Changing a minibinder against the SMI1-KNR4 cell-wall protein

The target was the SMI1-KNR4 cell-wall protein from Pseudonocardiaceae, or possibly one domain of it: MSHPRSLVDEIAKAVGWNREFRPELDWSTVERGLGTPLPSDYKELLSRFPEGLFRDSVRVDNPAQSEDTWATFRRNLDELLEILGDEDLEYLEDVDYHLFPEPGGLLPWGTDVQGGTFCWITDSASPDEWRIAYHNQGTNEWREHPGPMTKVILEVLANTGDDNILHWNLNDTPVDFRTDYTA

The starting minibinder had this sequence: MTDREISENAEEAARRGEDLEKVYRELLEELAAKPHGSREVIMQRKVVNRVFRKLLKRERERRR

Predicted structure:
């Protein structure tokens, strides 16, 4: 599919983000540490945005932002995978998902403010082809989206109602981006 | 609040025979009063959910 302009540009415009930001780590460092290449839109987004919260709803952390955020990202990734895989929670009982780094496994990239988890389904050697699986913690339901991740985010930002991947009424939620990052 | 502190408080509530669903709801309300959407609060919500769902499942199985 052709994208005449970057979805990251659209996200930045929608939330009014124009501050200067540059990650401290090279993406190759992050990719080697995870043992996988990452989607190009993810790297583009997080080369422009520090970690933060989109529309008071979706949090995306930035593993390339600094050594501290990289260390925190790895710990949180391990914890997210441990939670998703906990047999007592039964999140994987009625679905055919596996967990990263198993082949095709779910790789978390974000969370929602109610504890839901956004993942890539890493079932292709081309990360740009990875689809999205979202887990709603409160209902223990999975939803899939063809991706890319930036399209998921933009749809949350643009939504006027509750027809979104979260199934939340966002009409009274300001379209913004919040971060504790200071340059 | 650490994962260890959450687990210890939940285990103590279970030992005292408290209504675990009520305790779970109260903890979620406490977290809702904290800065919205921070990494720490979101992860704490997930840990609280994990700990209490495990305890509730264990109680259900014990009653069988």
């Amino acid at each position: 599919m052709s994208h005449p302009r970057s979805l990251v540009d659209e996200i930045a415009k929608a939330v009014g983000w124009n501050r200067e930001f540059r990650p401290e780590l090279d993406w190759s460092t992050v990719e080697r540490g995870l043992g996988t290449p990452l989607p190009s839109d993810y790297k583009e987004l997080l080369s422009r945005f520090p970690e933060g919260l989109f529309r008071d709803s979706v949090r995306v952390d930035n593993p390339a932002q600094s050594e501290d955020t990289w260390a925190t990202f790895r710990r949180n990734l391990d914890e997210l995978l441990e939670i998703l895989g906990d047999e007592d929670l039964e999140y994987l009982e009625d679905v055919d998902y596996h967990l990263f780094p198993e082949p095709g496994g779910l790789l978390p990239w974000g969370t929602d403010v109610q504890g839901g988890t956004f993942c890539w389904i890493t079932d292709s050697a081309s990360p740009d082809e990875w689809r999205i699986a979202y887990h709603n913690q409160g209902t223990n339901e999975w939803r899939e989206h063809p991706g890319p991740m930036t399209k998921v985010i933009l749809e949350v930002l643009a939504n006027t109602g509750d027809d979104n991947i979260l199934h939340w009424n966002l009409n009274d939620t300001p379209v913004d981006f919040r971060t504790d990052y200071t340059a | 609040m650490t994962d260890r502190e959450i687990s210890e408080n939940a285990e103590e509530a279970a030992r005292r025979g408290e209504d675990l669903e009520k305790v779970y709801r109260e903890l979620l309300e406490e977290l809702a009063a904290k800065p919205h959407g921070s990494r720490e609060v979101i992860m704490q919500r997930k840990v609280v959910n994990r700990v209490f769902r495990k305890l509730l499942k264990r109680e259900r199985e014990r009653r069988r």

All structures and binding changes were computed rather than measured, and reflect how a structure prediction model judged each mutant's interface.

We began with R39E, which was expected to hurt binding badly. The binder's Arg39, on its third helix, had formed salt bridges with the target's Glu51 and Asp61. With glutamate there, no reliable complex emerged, probably because an acid facing those acids turned attraction into repulsion. The starting sequence remained the working design.

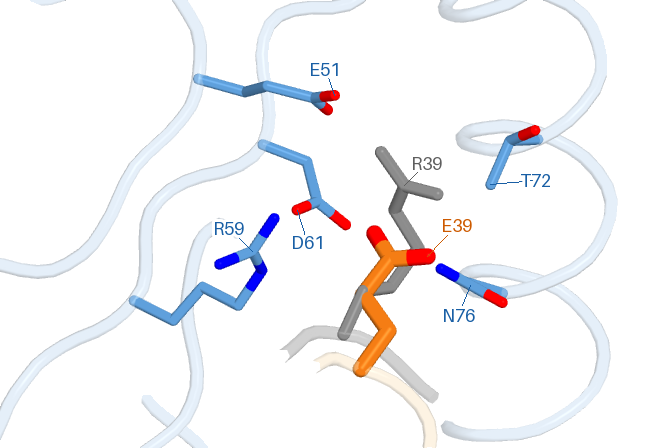
R39E by the target's Glu51, Arg59 and Asp61, with the old side chain gray, the new one orange and target residues blue. These views use one predicted model apiece and draw its polar contacts as dashes; only those that persist from model to model count as bonds in the text.

Next came S38W, K46H and K57Y, together expected to hurt severely. In the binder, Ser38 had only grazed the target, but Lys46 had lain against target Leu80, Ile83 and Gly115, and Lys57 had paired with target Asp88 and Glu90. The mutant could not be placed with confidence, and no single mutation could be blamed.

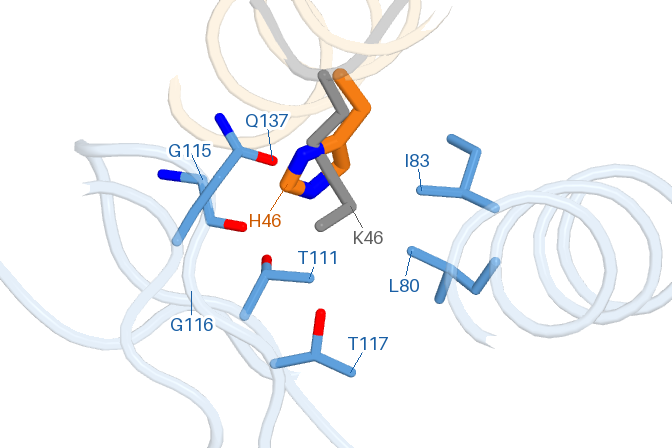
K46H, with the mutant laid onto the earlier design's pose, near target Leu80, Ile83 and Gly115.

N49G, on the same helix, was expected to hurt. The binder's Asn49 had hydrogen-bonded to the target's Tyr91 and rested against its Gln137, whereas glycine made no lasting contact. Losing that polar side chain probably mattered, and glycine also tends to loosen a helix.

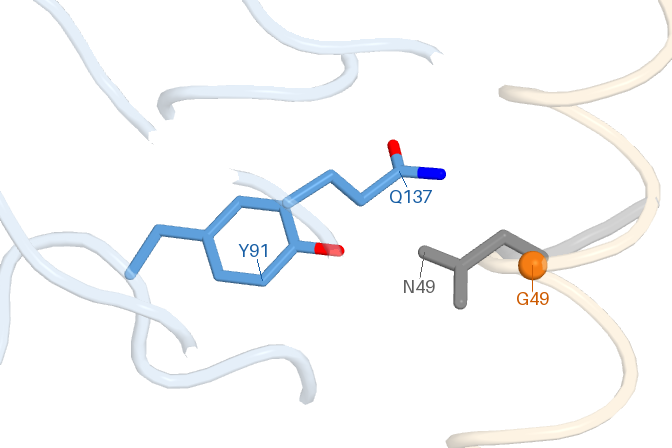
N49G beside the target's Tyr91 and Gln137.

In the loop before that helix we tried G37D, and this too was expected to hurt. Aspartate kept the glycine's backbone hydrogen bond to target Arg59 and added contact with target Leu53. Nearby, however, binder His36 lost its bond to the backbone of target Asp56, and binder Arg39 its salt bridge to target Asp61. A side chain here may have disturbed the loop's fit.

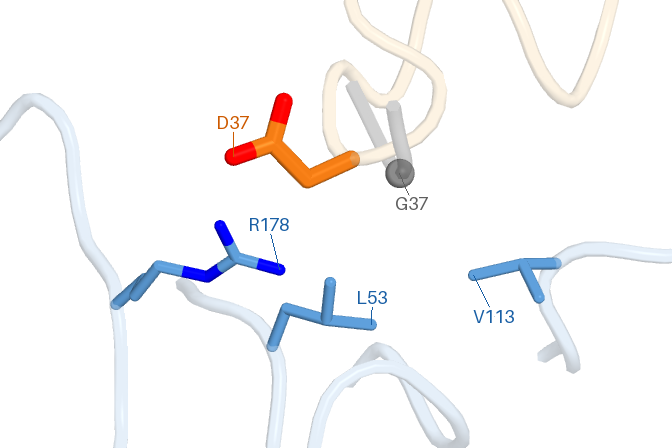
G37D near the target's Leu53, Val113 and Arg178.

For R39K, R53K and K57R together, the expected effect was about neutral. Binder Lys39 still paired with target Glu51, though no longer with Asp61. Binder Lys53 still leaned on target Leu89, and binder Arg57 kept a salt bridge to target Glu90. Preserving the charges apparently preserved enough, and the working design stayed as it was.

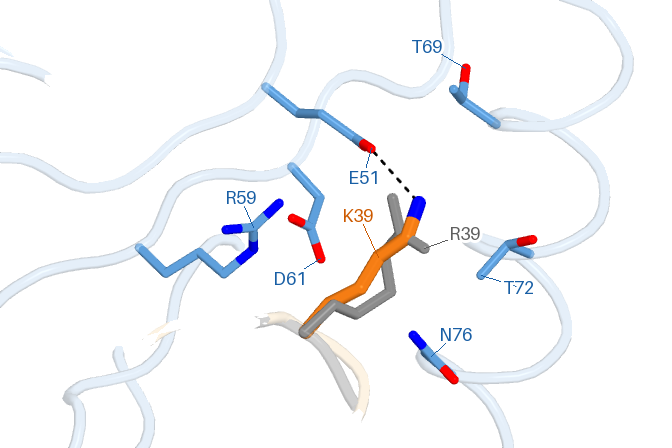
R39K among the target's Glu51, Arg59, Asp61 and Thr72.

The combination of K46R, R50K and K57D was expected to hurt a great deal. Binder Arg46 kept much of the lysine's footing, but binder Lys50 lacked the arginine's salt bridges to target Glu82 and Asp86. Binder Asp57 no longer engaged the target's Asp88 and Glu90. Repulsion from those acids was a plausible cause, though this mutant did not isolate it.

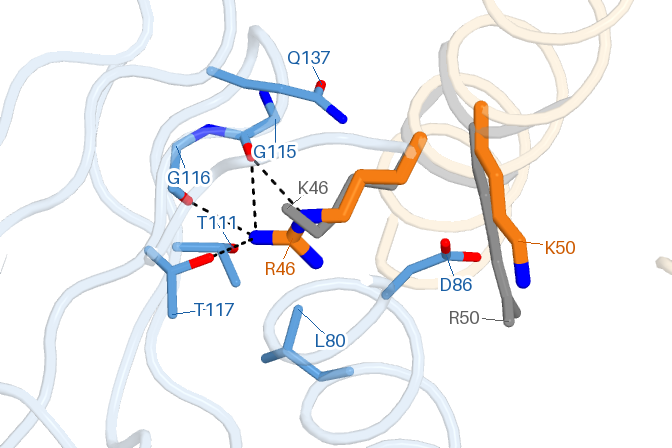
K46R and R50K, with target Leu80, Asp86, Gly115 and Gln137.

We then combined A14Y, R45I and N49Y, which were expected neither to help nor to hurt. Binder position 14, in the first helix, stayed clear of the target, and Ile45 lay against target Gln114 as arginine had. Binder Tyr49 gave up the hydrogen bond to target Tyr91 but touched Gln137 and Gly138, while binder Arg53 picked up a bond to that same Tyr91. Gains and losses may have cancelled, and we kept none of the mutations.

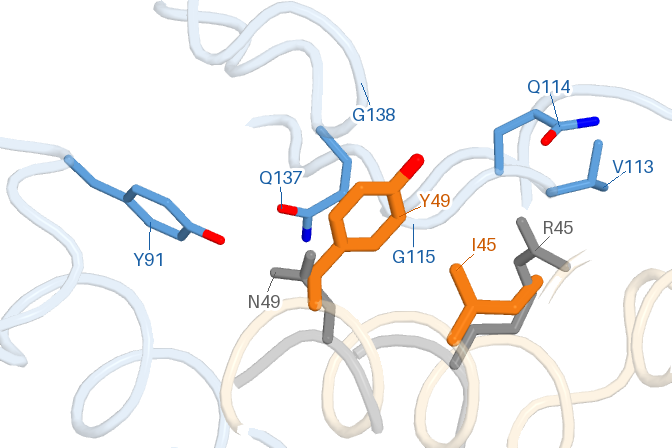
N49Y and R45I near the target's Tyr91, Gln114, Gln137 and Gly138.

With G37A, R45N and K46V, the mutant was expected to hurt binding heavily. Binder Ala37 lost the backbone bond to target Arg59, and its neighbour His36 let go of target Asp56. Binder Asn45 still touched target Gln114, while Val46 lost the lysine's hydrogen bonds and no longer reached target Leu80. Both loop and helix had lost contacts, so either could have been responsible.

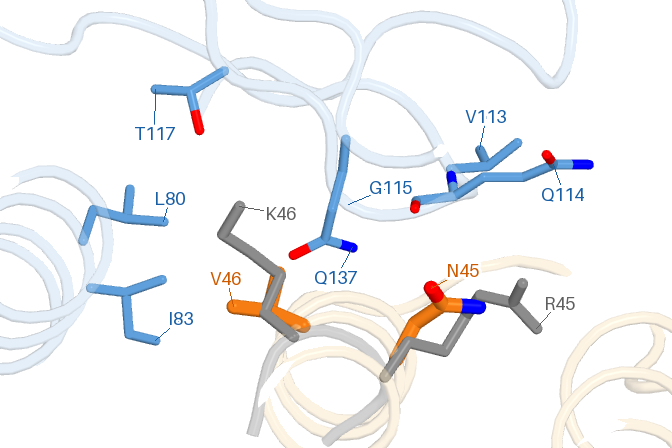
K46V and R45N by the target's Leu80, Ile83, Gln114 and Gly115.

A large hurt was the expectation for H36N, I42R and K57R. The binder's His36 had hydrogen-bonded to target Asp56, and its Ile42 had nestled against target Arg59, Thr111 and Val113. The mutant gave no dependable binding pose. K57R had been tolerated in other company, so suspicion fell on the first two mutations, particularly a new positive charge so close to the target's Arg59.

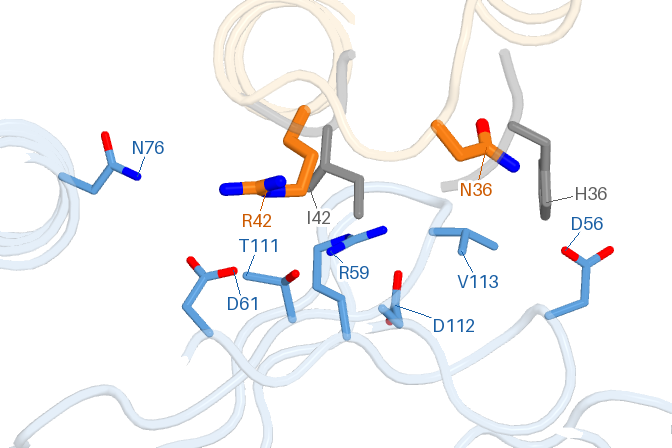
I42R and H36N around the target's Asp56, Arg59, Thr111 and Val113.

D3K, A32S and R50I came next and were expected to hurt. Binder Asp3 had sat near the like charge of target Glu79, and lysine instead formed a salt bridge with target Glu82. Binder Ile50 traded the arginine's salt bridges for nonpolar contact with target Ile83, still touching Leu89, while Ser32 stayed outside the interface. Farther away, binder His36 and Ile42 lost some contacts, but which mutation did the damage was unclear.

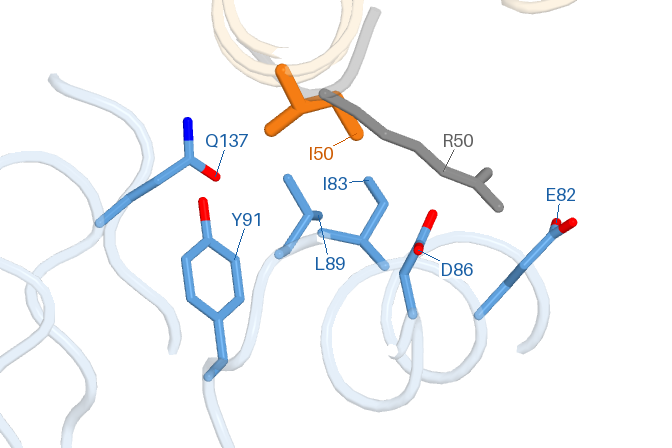
R50I among the target's Glu82, Ile83, Asp86 and Leu89.

Back in the loop, G37W was expected to hurt. Tryptophan kept the backbone bond to target Arg59, reached target Leu53 and Arg178, and hydrogen-bonded to Asp180. Yet, as with aspartate, binder His36 lost its bond to the backbone of target Asp56, and binder Arg45 left target Gln114. Glycine's small size and flexibility seemed worth more than added contacts.

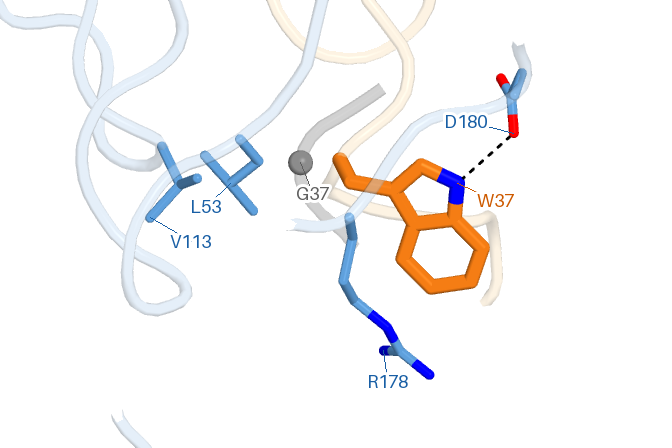
G37W beside the target's Leu53, Arg178 and Asp180.

R50A, on the third helix, was expected to help. Alanine gave up the salt bridges to target Glu82 and Asp86, retaining only the contact with Leu89. Around it, binder Met43 gained contact with target Asn76, and binder Lys46 now bonded to target Gln137 through its backbone instead of its side chain. Perhaps a small residue let the helix settle better, and exposed salt bridges often contribute little. This mutant became the working design.

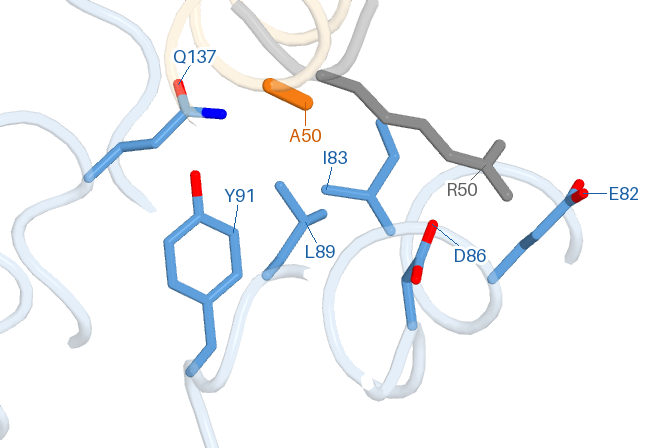
R50A near the target's Glu82, Asp86, Leu89 and Gln137.

On that background we tried N49Y alone, and it was expected to hurt. In the working design, binder Asn49 had hydrogen-bonded to target Gln137 and the backbone of Gln114. Tyrosine bonded only to the backbone of Gln137, and binder Arg45 and Lys46 each gave up a contact. The compact amide appeared the better fit here, although tyrosine had been tolerated amid other mutations while Arg50 was present.

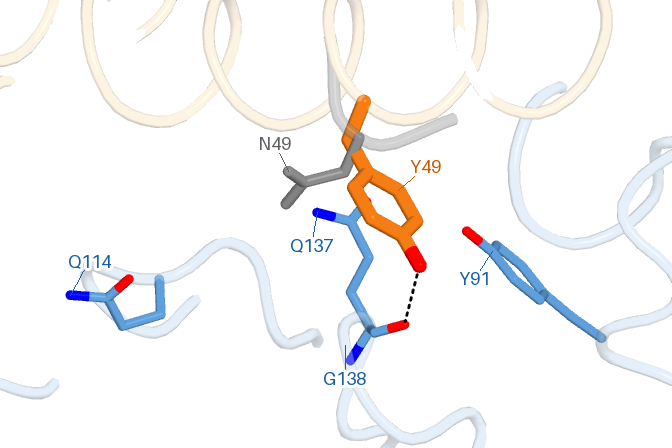
N49Y with the target's Tyr91, Gln114 and Gln137.

Farther along the helix, K54W was expected to hurt sharply. The binder's Lys54 had formed a salt bridge with target Asp86 and lain against Asp88 and Leu89. With tryptophan, no trustworthy complex was found. A bulky, uncharged ring was probably a poor partner for this acidic loop of the target.

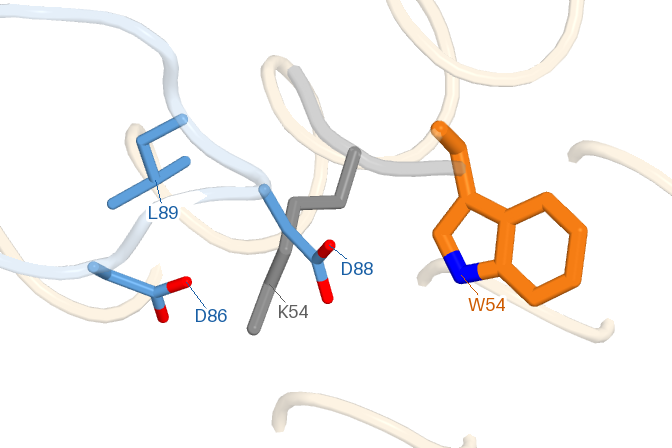
K54W by the target's Asp86, Asp88 and Leu89.

Little change was expected from A50S. Serine kept alanine's contact with target Leu89 and added hydrogen bonds to target Tyr91 and Gln137. These brought no evident benefit, which suggested that small size mattered more than polarity at this position. Alanine stayed in the working design.

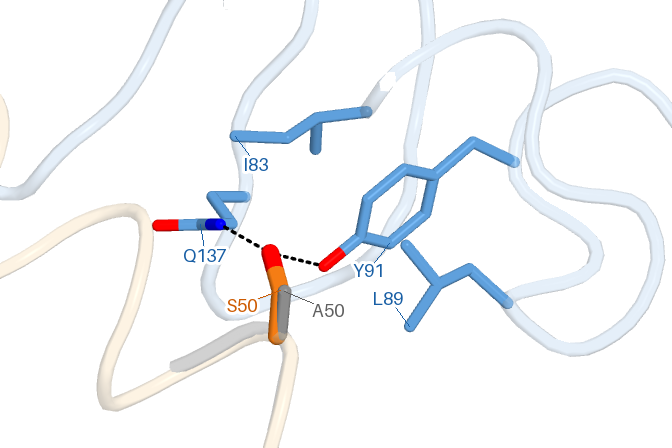
A50S near the target's Leu89, Tyr91 and Gln137.

R39Q was expected to leave binding much as it was. Glutamine lost the arginine's salt bridges but hydrogen-bonded to target Asp61, and it removed a positive charge from beside target Arg59. Those effects may have balanced. Taken with the glutamate and lysine mutants, this implied that avoiding an acid mattered more than keeping a base. We retained arginine.

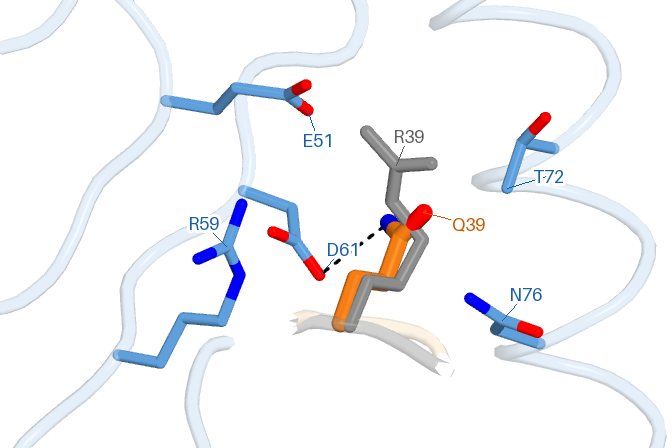
R39Q among the target's Glu51, Arg59 and Asp61.

N9R, P35E and K46I were together expected to help. Binder Arg9 made no lasting target contact, and Glu35 sat near the like charge of target Asp180. Binder Ile46 lost the lysine's hydrogen bonds to target Gly115 and Thr117, but kept the backbone bond to Gln137 and lay against both Leu80 and Ile83. Filling this nonpolar patch, which valine had only partly reached, was a plausible explanation, though K46I was never tested alone. All three mutations entered the working design.

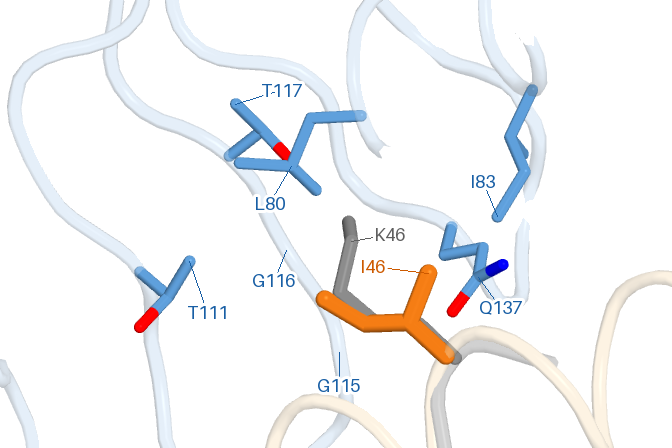
K46I beside the target's Leu80, Ile83, Gly115 and Gln137.

With I6V, A32S and F52L, the expected result was a severe hurt. None of these binder positions, spread across its three helices, held a lasting target contact before or after. Binder His36 lost its close fit against target Asp56, and binder Arg45 its bond to the backbone of target Gln114, which hardly explained so large a drop. Shrinking the isoleucine and phenylalanine may have loosened the binder's own core. We kept the previous working design.

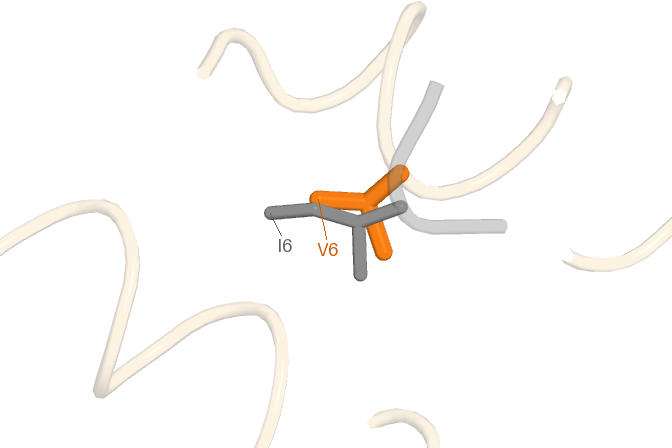
I6V in the binder, with no target residue close enough to be drawn.

The best design overall thus carried N9R, P35E, K46I and R50A. It was expected to bind better than the start, and its interface was predicted with confidence. Its sequence was: MTDREISERAEEAARRGEDLEKVYRELLEELAAKEHGSREVIMQRIVVNAVFRKLLKRERERRR

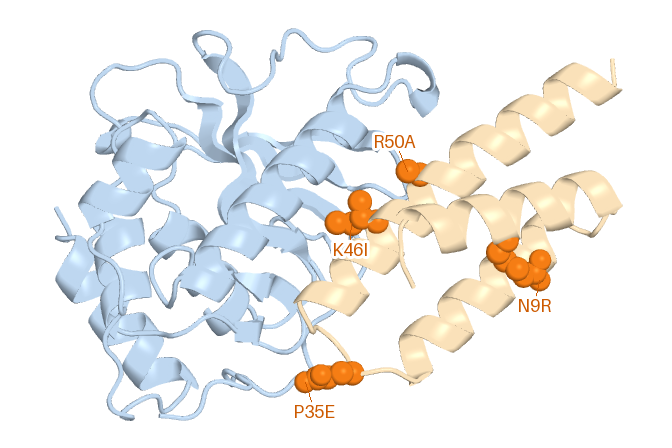
The whole final complex, with the target pale blue, the binder pale orange and the side chains that differ from the start as orange spheres.

So what did this target want? The predictions favored an interface carried by the binder's third helix and the loop before it. In that loop, they favored keeping His36 against target Asp56 and glycine at 37, where every replacement came with a loss. Position 39 accepted arginine, glutamine or, alongside other mutations, lysine, but an acid facing target Glu51 and Asp61 was strongly disfavored.

Along the helix, the best design placed nonpolar side chains at binder positions 42, 43 and 46, against target Val113, Leu80 and Ile83, though none was tested singly. The predictions favored asparagine at 49 for hydrogen bonding near target Gln114 and Gln137, and a small alanine or serine at 50 against target Leu89. They favored keeping lysine at 54 and probably a positive residue at 57, opposite the target's Asp86, Asp88 and Glu90. The things to avoid were acids facing acids, bulky rings at binder positions 37 and 54 and, more tentatively, trimming the binder's own hydrophobic residues away from the interface.